# Mutating a minibinder against a Nocardiaceae DUF4286 protein

The target is a DUF4286 domain-containing protein from Nocardiaceae.

Target sequence: MDGMSLYIVQTNAVEGRDDEFNEWYDSTHVPDVLSIDGFESAQRFKRSTALDQPDVPTPPYEYSVLYEVSGDPVAAIDRLRAAVVGGRIELTDAMVPGSGSLLLTSLGSKVLASNRGD

Starting binder sequence: GKSMAEYFLDHLSKKKDLTPEQYEKYKEEFEAMKKNYKSENLLKYAFVFFFEYLGIPAEEALKVLEKQ

Folding the sequences together gives this model.
């Protein structure tokens, strides 16, 4: 959708607790965040090792979520902060404290492959 | 004495210019998180979220919490 922002959040699970972390993220956290006005969709990803090189440091986060955000993305993220402050976001001990995040604004509509193999 | 929220806010003030209004707002927010997250581990994670929102790296926030 035109005008959507992309809010990317990157995190790690506590060593040995990936299953608990992922269950919480999928069953509790994503639904909670999507209940906040402005958060329209979420897609979760795990970092692939397929392109790792022996002499290149690996990125610091193993898990990412990409949220599409409508309207004013700063206001939406502030509503998320307020929900955490208000105790409306269930948190987990299975997540390593700390995250990476990035807010991106749209430069145009999503473009799909349309001519491969025509 | 000084509350936990005031102790954290004094640390935050060393890192950022806070208006008096921001100081009081954040104090109220820290106190709310203390009431809403029952375990110390979950409260720690809520505080790290809060510090990161304010531009303080998680590593630094965790050191502040360890000094409590």
């Amino acid at each position: 959708m035109d005008g959507m922002s992309l809010y990317i959040v990157q995190t790690n699970a506590v060593e040995g607790r990936d299953d608990e972390f992922n269950e919480w993220y999928d069953s509790t956290h994503v639904p909670d965040v999507l209940s906040i006005d402005g958060f329209e969709s979420a897609q979760r990803f795990k970092r692939s090792t397929a392109l790792d090189q022996p002499d290149v440091p690996t990125p610091p986060y193993e898990y990412s979520v990409l949220y599409e955000v409508s309207g004013d993305p700063v206001a939406a993220i502030d509503r998320l902060r307020a929900a955490v402050v208000g105790g409306r976001i269930e948190l987990t001990d299975a997540m390593v404290p700390g995250s990476g995040s990035l807010l991106l604004t749209s430069l145009g509509s999503k473009v799909l492959a349309s001519n491969r193999g025509d | 004495g000084k509350s936990m929220a005031e102790y954290f806010l004094d640390h935050l003030s060393k890192k950022k210019d806070l208006t008096p209004e921001q100081y009081e707002k954040y104090k109220e927010e820290f106190e709310a998180m203390k009431k809403n997250y029952k375990s110390e581990n979950l409260l720690k994670y809520a505080f790290v979220f809060f510090f990161e929102y304010l531009g303080i790296p998680a590593e630094e926030a965790l050191k502040v919490l360890e000094k409590q």

All structures and binding outcomes described here are inferred by computation, and none has been measured.

## 1. N36D

N36D is computed to be strongly unfavorable relative to the starting binder, which remains the baseline. On the binder's second helix, Asn36 hydrogen-bonds to the backbone of target Val85 and Gly86 and rests against Gly87. With aspartate, no reliable complex is modelled. A carboxylate cannot donate hydrogen bonds as the amide does, and its charge may be repelled by backbone carbonyls.

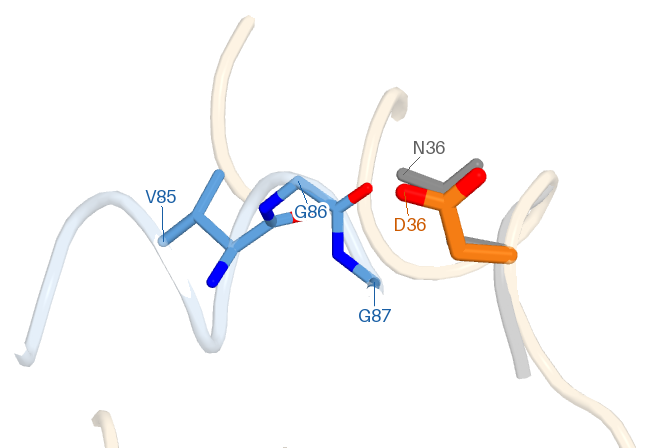
N36D overlaid on the baseline pose, with the old side chain gray, the new one orange, and target Val85, Gly86 and Gly87 blue. In every panel, a dashed line is a polar contact in that particular model; the discussion ignores those that don't recur across predictions.

## 2. E29Q, A32S, L42I

The design carrying E29Q, A32S and L42I is predicted to bind far worse and is dropped. In the baseline, binder Glu29 forms a salt bridge with target Arg81, Ala32 grazes target Val85, and Leu42 meets target Leu91 and Thr92. The mutant has no dependable placement. Lost charge pairing, added polarity or altered branching could each contribute.

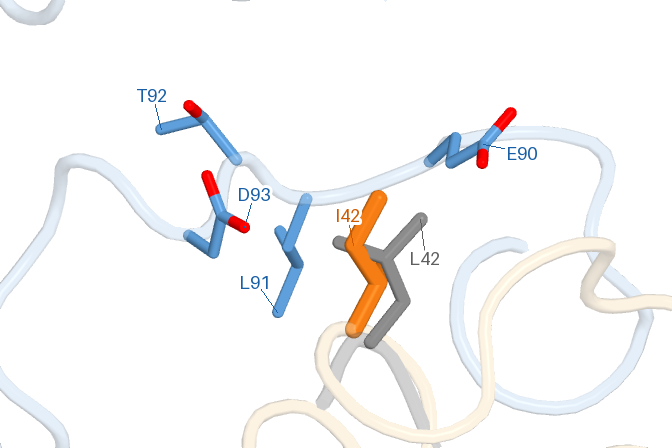
L42I beside target Leu91, Thr92 and Asp93.

## 3. E29Q, N36E, N41P

Together, E29Q, N36E and N41P are heavily disfavored by the calculation, so the baseline stands. No convincing complex emerges. The mutations remove both the charge paired with target Arg81 and the amide bonded to target Val85 and Gly86. Binder Asn41 only brushes target Asp93, but proline could alter the start of the third helix.

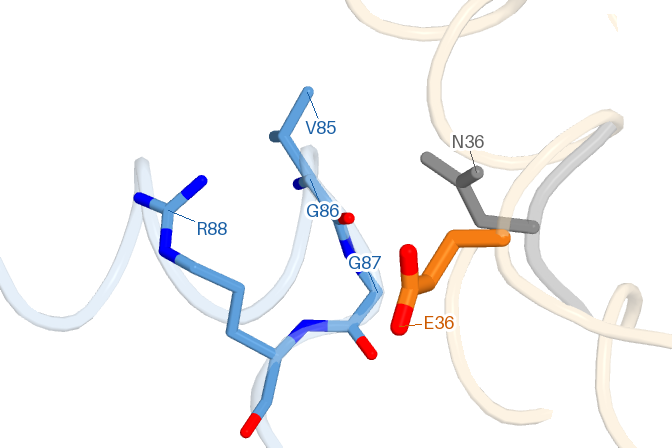
N36E overlaid on the baseline pose near target Val85 through Arg88.

## 4. Y37I, Y45R

Y37I with Y45R is computed to be roughly neutral and is not adopted. Binder Tyr37 hydrogen-bonds to the backbone of target Val84 and Ile89 and contacts Val84, Gly87 and Leu91, whereas isoleucine reaches only Gly87. Binder Asn36 also loses its bond to target Val85. However, where binder Tyr45 simply leans on the target loop, arginine hydrogen-bonds to its backbone at Thr92, Asp93 and Met95, possibly offsetting those losses.

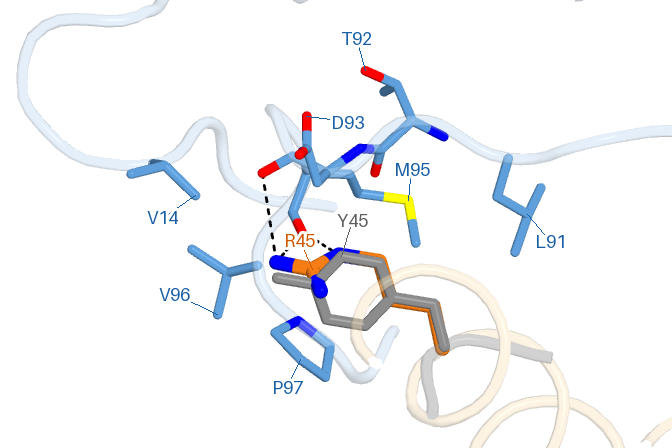
Y45R with target Thr92, Asp93, Met95 and Pro97.

## 5. S13A

S13A is expected to make little difference, and the baseline keeps serine. Neither side chain makes sustained contact with the target from this position on the binder's first helix.

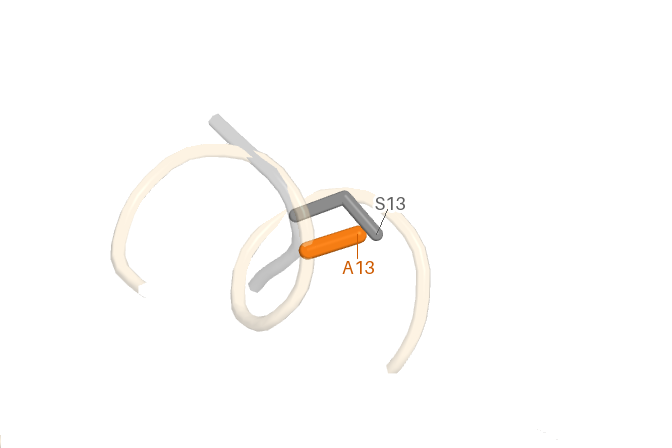
S13A, with no target residue near enough to draw.

## 6. N36F, Y37I, N41V

Combining N36F, Y37I and N41V gives a much poorer predicted binder, which is discarded. It cannot be placed reliably on the target. The hydrophobic replacements for binder Asn36 and Tyr37 cannot reproduce their side-chain hydrogen bonds to the target backbone. That is a plausible cause, although no mutation is isolated here.

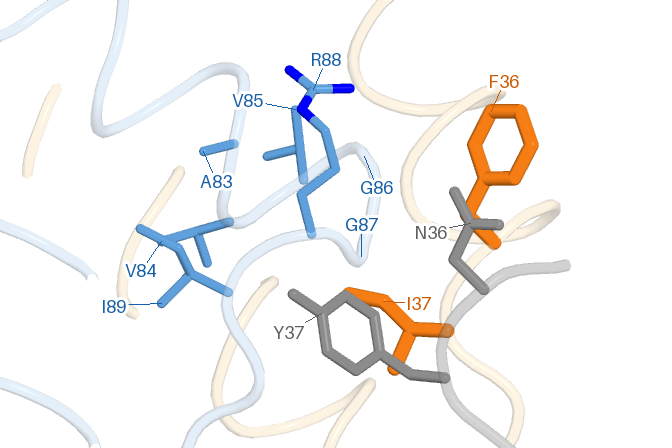
Y37I and N36F along target Ala83 through Ile89.

## 7. Y37V, Y53E, L62V

Y37V, Y53E and L62V are together expected to hurt greatly and are not kept. In the baseline, binder Tyr53 lies against target Ile77 and Arg81 and hydrogen-bonds to Asp78, while binder Leu62 meets target Pro97. The mutant lacks a credible bound arrangement. All three replacements shrink the nonpolar surface, and Glu53 may also repel target Asp78.

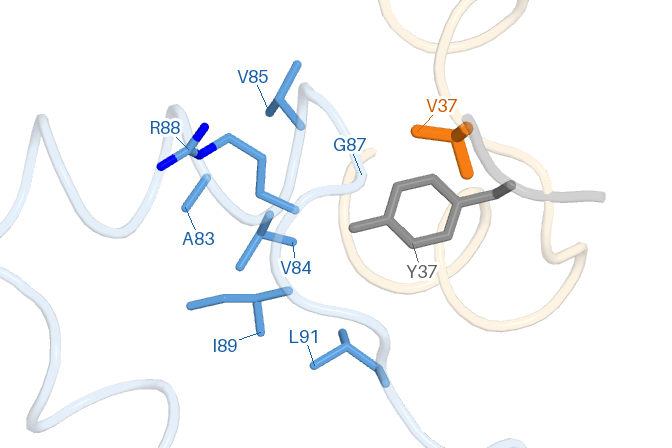
Y37V near target Val84, Gly87, Ile89 and Leu91.

## 8. N36E, E52Q, L62F

The calculation strongly disfavors N36E with E52Q and L62F, leaving the baseline unchanged. Binder Glu52 originally touches target Gly98 and bonds to the Ser99 backbone, but the mutant complex is too uncertain for new contacts to be assigned. An acid at binder position 36 is a reasonable suspect, given the result for N36D alone.

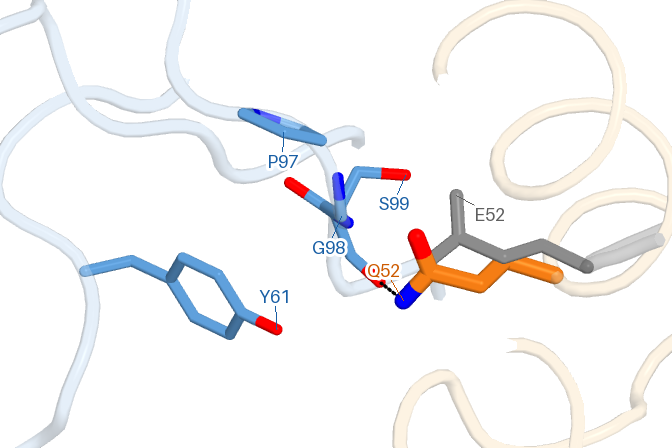
E52Q beside target Pro97, Gly98 and Ser99.

## 9. L42A

L42A is predicted to bind far better and becomes the baseline. On the binder's third helix, alanine keeps leucine's contact with target Leu91 but gives up Thr92. Nearby, binder Ser39 and the backbone of binder Asn41 gain hydrogen bonds to target Asp93. Binder Tyr45 loses contact with target Thr92 and Asp93, and binder Lys25 no longer sits near the like charge of target Arg81.

The smaller side chain probably lets the target loop settle against the start of the helix. A residue can make contacts of its own while obstructing those of its neighbors.

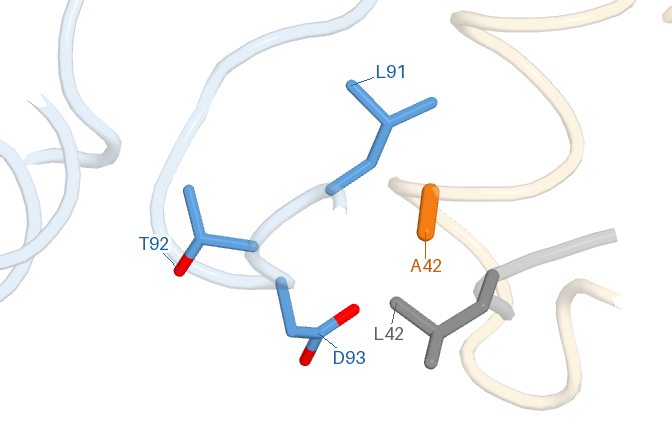
L42A facing target Leu91, Thr92 and Asp93.

## 10. E29D, Y45I

The pair E29D and Y45I is computed to be favorable and joins L42A in the baseline. Binder Asp29 preserves the salt bridge to target Arg81 and the contact with Val85. Binder Tyr45 by now touches target Thr11, Leu91, Met95, Pro97 and Ser99; isoleucine keeps just the nonpolar Leu91, Met95 and Pro97.

Binder Asn41 trades its bond to target Asp93 for bonds to the Thr92 and Met95 backbone, and binder Glu52 regains its bond to the target Ser99 backbone. A compact hydrophobe may fit this loop better, but the two mutations' contributions cannot be separated.

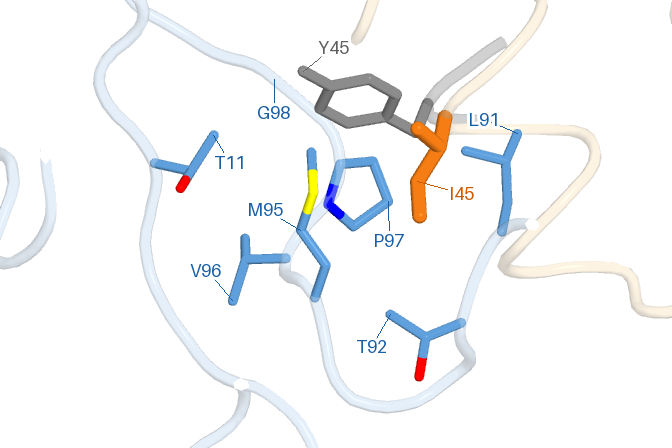
Y45I among target Thr11, Leu91, Met95 and Pro97.

## 11. M33F, Y37F

M33F with Y37F yields a far poorer predicted binder, and neither is retained. Binder Phe33 adds target Val84 to methionine's contact with Val85. Binder Phe37 still meets target Val84 and Leu91 but, lacking a hydroxyl, loses the bonds to the Val84 and Ile89 backbone. Bonds to the target backbone at Thr92 and Ser99 also disappear. The missing hydroxyl, the added bulk at position 33, or both may be responsible.

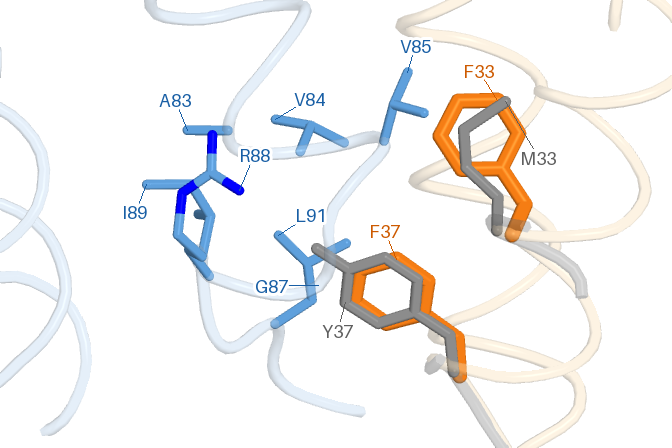
Y37F and M33F near target Val84, Val85, Ile89 and Leu91.

## 12. N41H, L62F

With N41H and L62F, the design is predicted to bind about as well as the baseline, which stays. Binder His41 keeps the bond to the target Met95 backbone and exchanges Thr92 for Asp93. Binder Phe62 meets target Pro97 as leucine does. Both replacements appear to fill the existing roles.

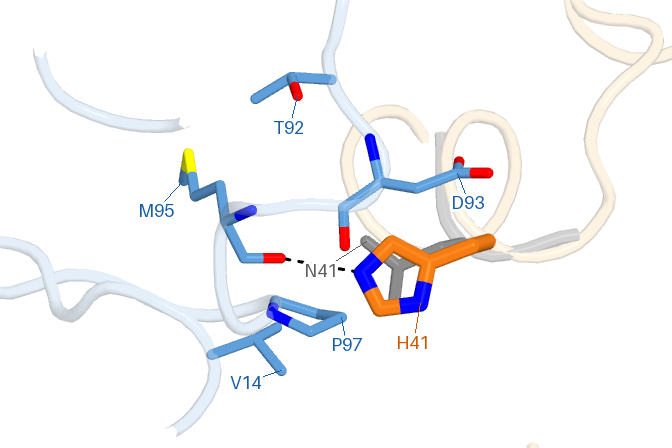
N41H with target Thr92, Asp93, Met95 and Pro97.

## 13. K44M, F49Y, L62I

The calculation is essentially indifferent to K44M, F49Y and L62I together, so they are not carried forward. Binder Met44 contacts target Pro97 as lysine does, suggesting that this contact needs no charge. Binder Tyr49 preserves the ring's contacts with target Leu80, Arg81 and Val84, while Ile62 only skims target Pro97.

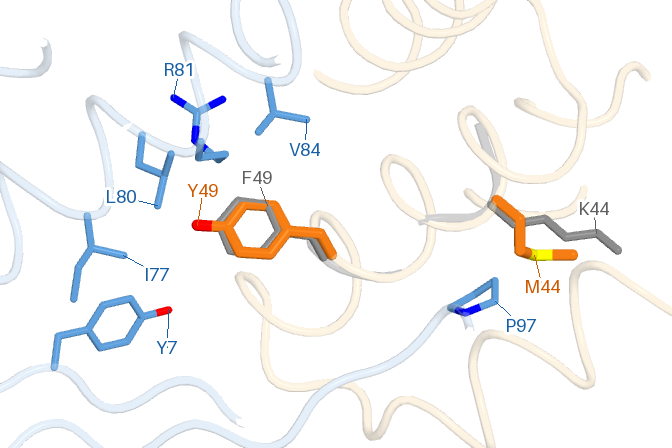
F49Y and K44M with target Leu80, Arg81, Val84 and Pro97.

## 14. A32E, M33Q

A32E plus M33Q is computed to be highly unfavorable and is set aside. In the baseline, binder Met33 rests on target Val85, with binder Ala32 at the edge of contact. The mutant gives no trustworthy complex, perhaps because charged and polar groups are costly to strip of water beside a valine.

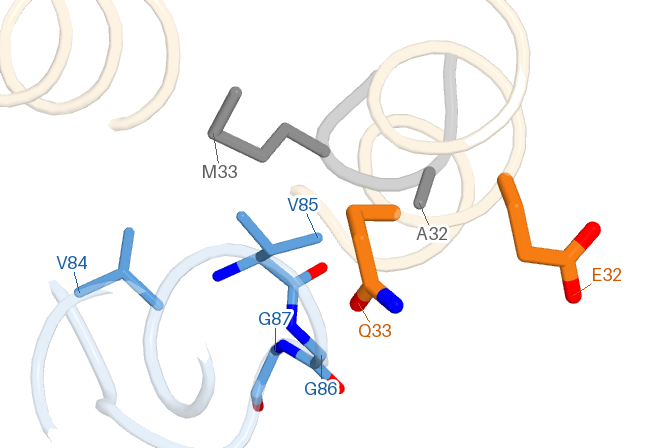
M33Q and A32E overlaid on the baseline pose near target Val84 through Gly87.

## 15. I45V, A46L, E52Q

The combination of I45V, A46L and E52Q is predicted to bind much worse, and the baseline holds. Binder Val45 and Gln52 keep their predecessors' partners, and Leu46 engages target Val84 and Leu91 more fully than alanine, so the local contacts do not explain the result. Elsewhere, binder Asn36 and Asn41 lose bonds to target Gly86 and Thr92, respectively. The larger leucine may prop the surfaces apart.

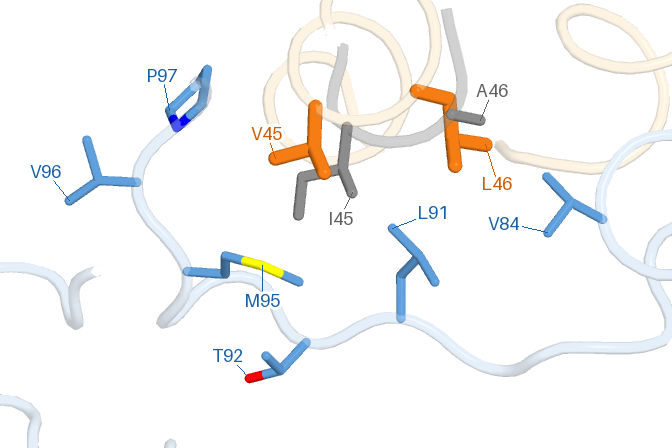
I45V and A46L near target Val84, Leu91, Met95 and Pro97.

## 16. A46K

A46K is expected to hurt severely, so alanine stays. Binder Ala46 sits just within reach of target Val84 and Leu91, and with lysine no well-defined complex is predicted. A long, charged side chain probably suits neither the available space nor its nonpolar lining.

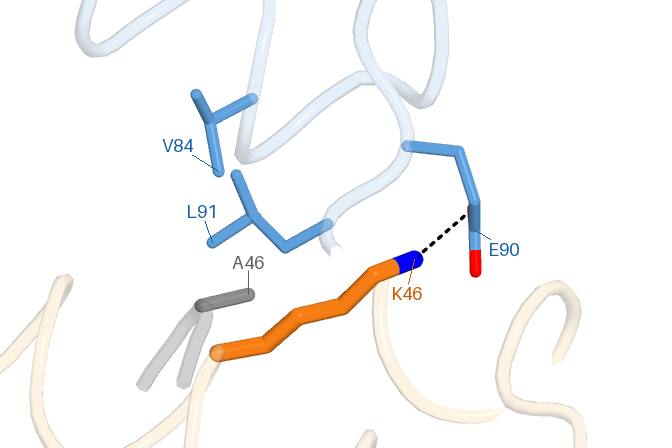
A46K beside target Val84, Glu90 and Leu91.

## 17. F50Y, F51M, Y53F

F50Y, F51M and Y53F are jointly favored by the calculation and enter the baseline. Binder Tyr50 keeps the contacts with target Arg81 and Val85, and position 51 has no lasting target contact before or after. Binder Phe53 remains against target Ile77, Asp78 and Arg81 but gives up the hydrogen bond to Asp78, which therefore seems dispensable here. Binder Glu52 gains contact with target Ser99. These modest changes do not clearly explain the gain.

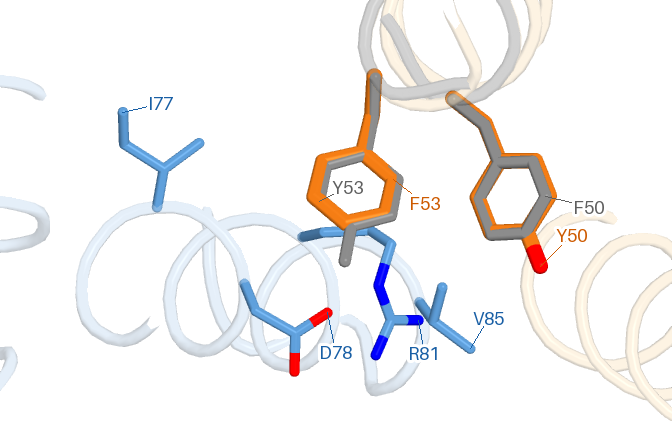
Y53F and F50Y with target Ile77, Asp78, Arg81 and Val85.

## What the predictions favor

Design 17 is the best overall, carrying E29D, L42A, Y45I, F50Y, F51M and Y53F. It is predicted to bind far better than the starting binder, through a confidently modelled interface.

Final binder sequence: GKSMAEYFLDHLSKKKDLTPEQYEKYKEDFEAMKKNYKSENALKIAFVFYMEFLGIPAEEALKVLEKQ

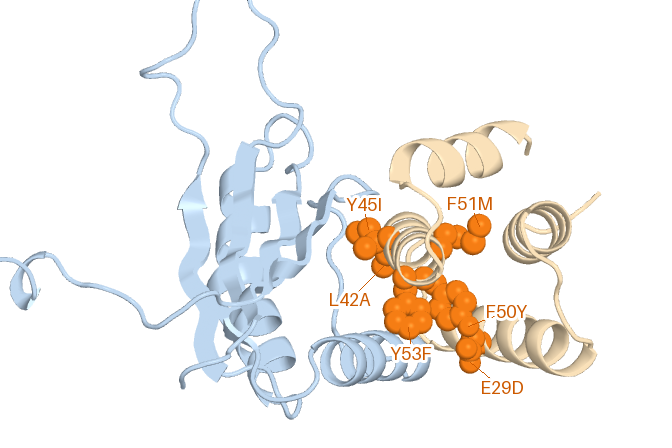
The final complex, with the target pale blue, the binder pale orange, and side chains that differ from the start as orange spheres.

Along the target helix from Ile77 to Gly86, the predictions favor a binder with aromatic rings at positions 49, 50 and 53, methionine at 33 against target Val85, and an acid at 29 opposite target Arg81. Against the target loop from Leu91 to Pro97, they favor alanine at binder position 42, a compact hydrophobe such as isoleucine at 45, and nonpolar contact from 44 and 62. Only L42A is shown to be favorable on its own.

Hydrogen bonds, mostly to the target backbone, surround this nonpolar surface. They come from binder Asn36, Tyr37, Ser39, Asn41 and Glu52. Every design replacing Asn36 is strongly disfavored, and loss of Tyr37 is tolerated only alongside Y45R.

The predictions argue most directly against aspartate at binder position 36, lysine at 46 and leucine at 42. Combined mutations also suggest avoiding bulk at 46, polar groups at 32 and 33, a neutral residue at 29 and an acid at 53. Overall, they favor small side chains facing target Leu91, which appear to leave room for the surrounding hydrogen bonds to form.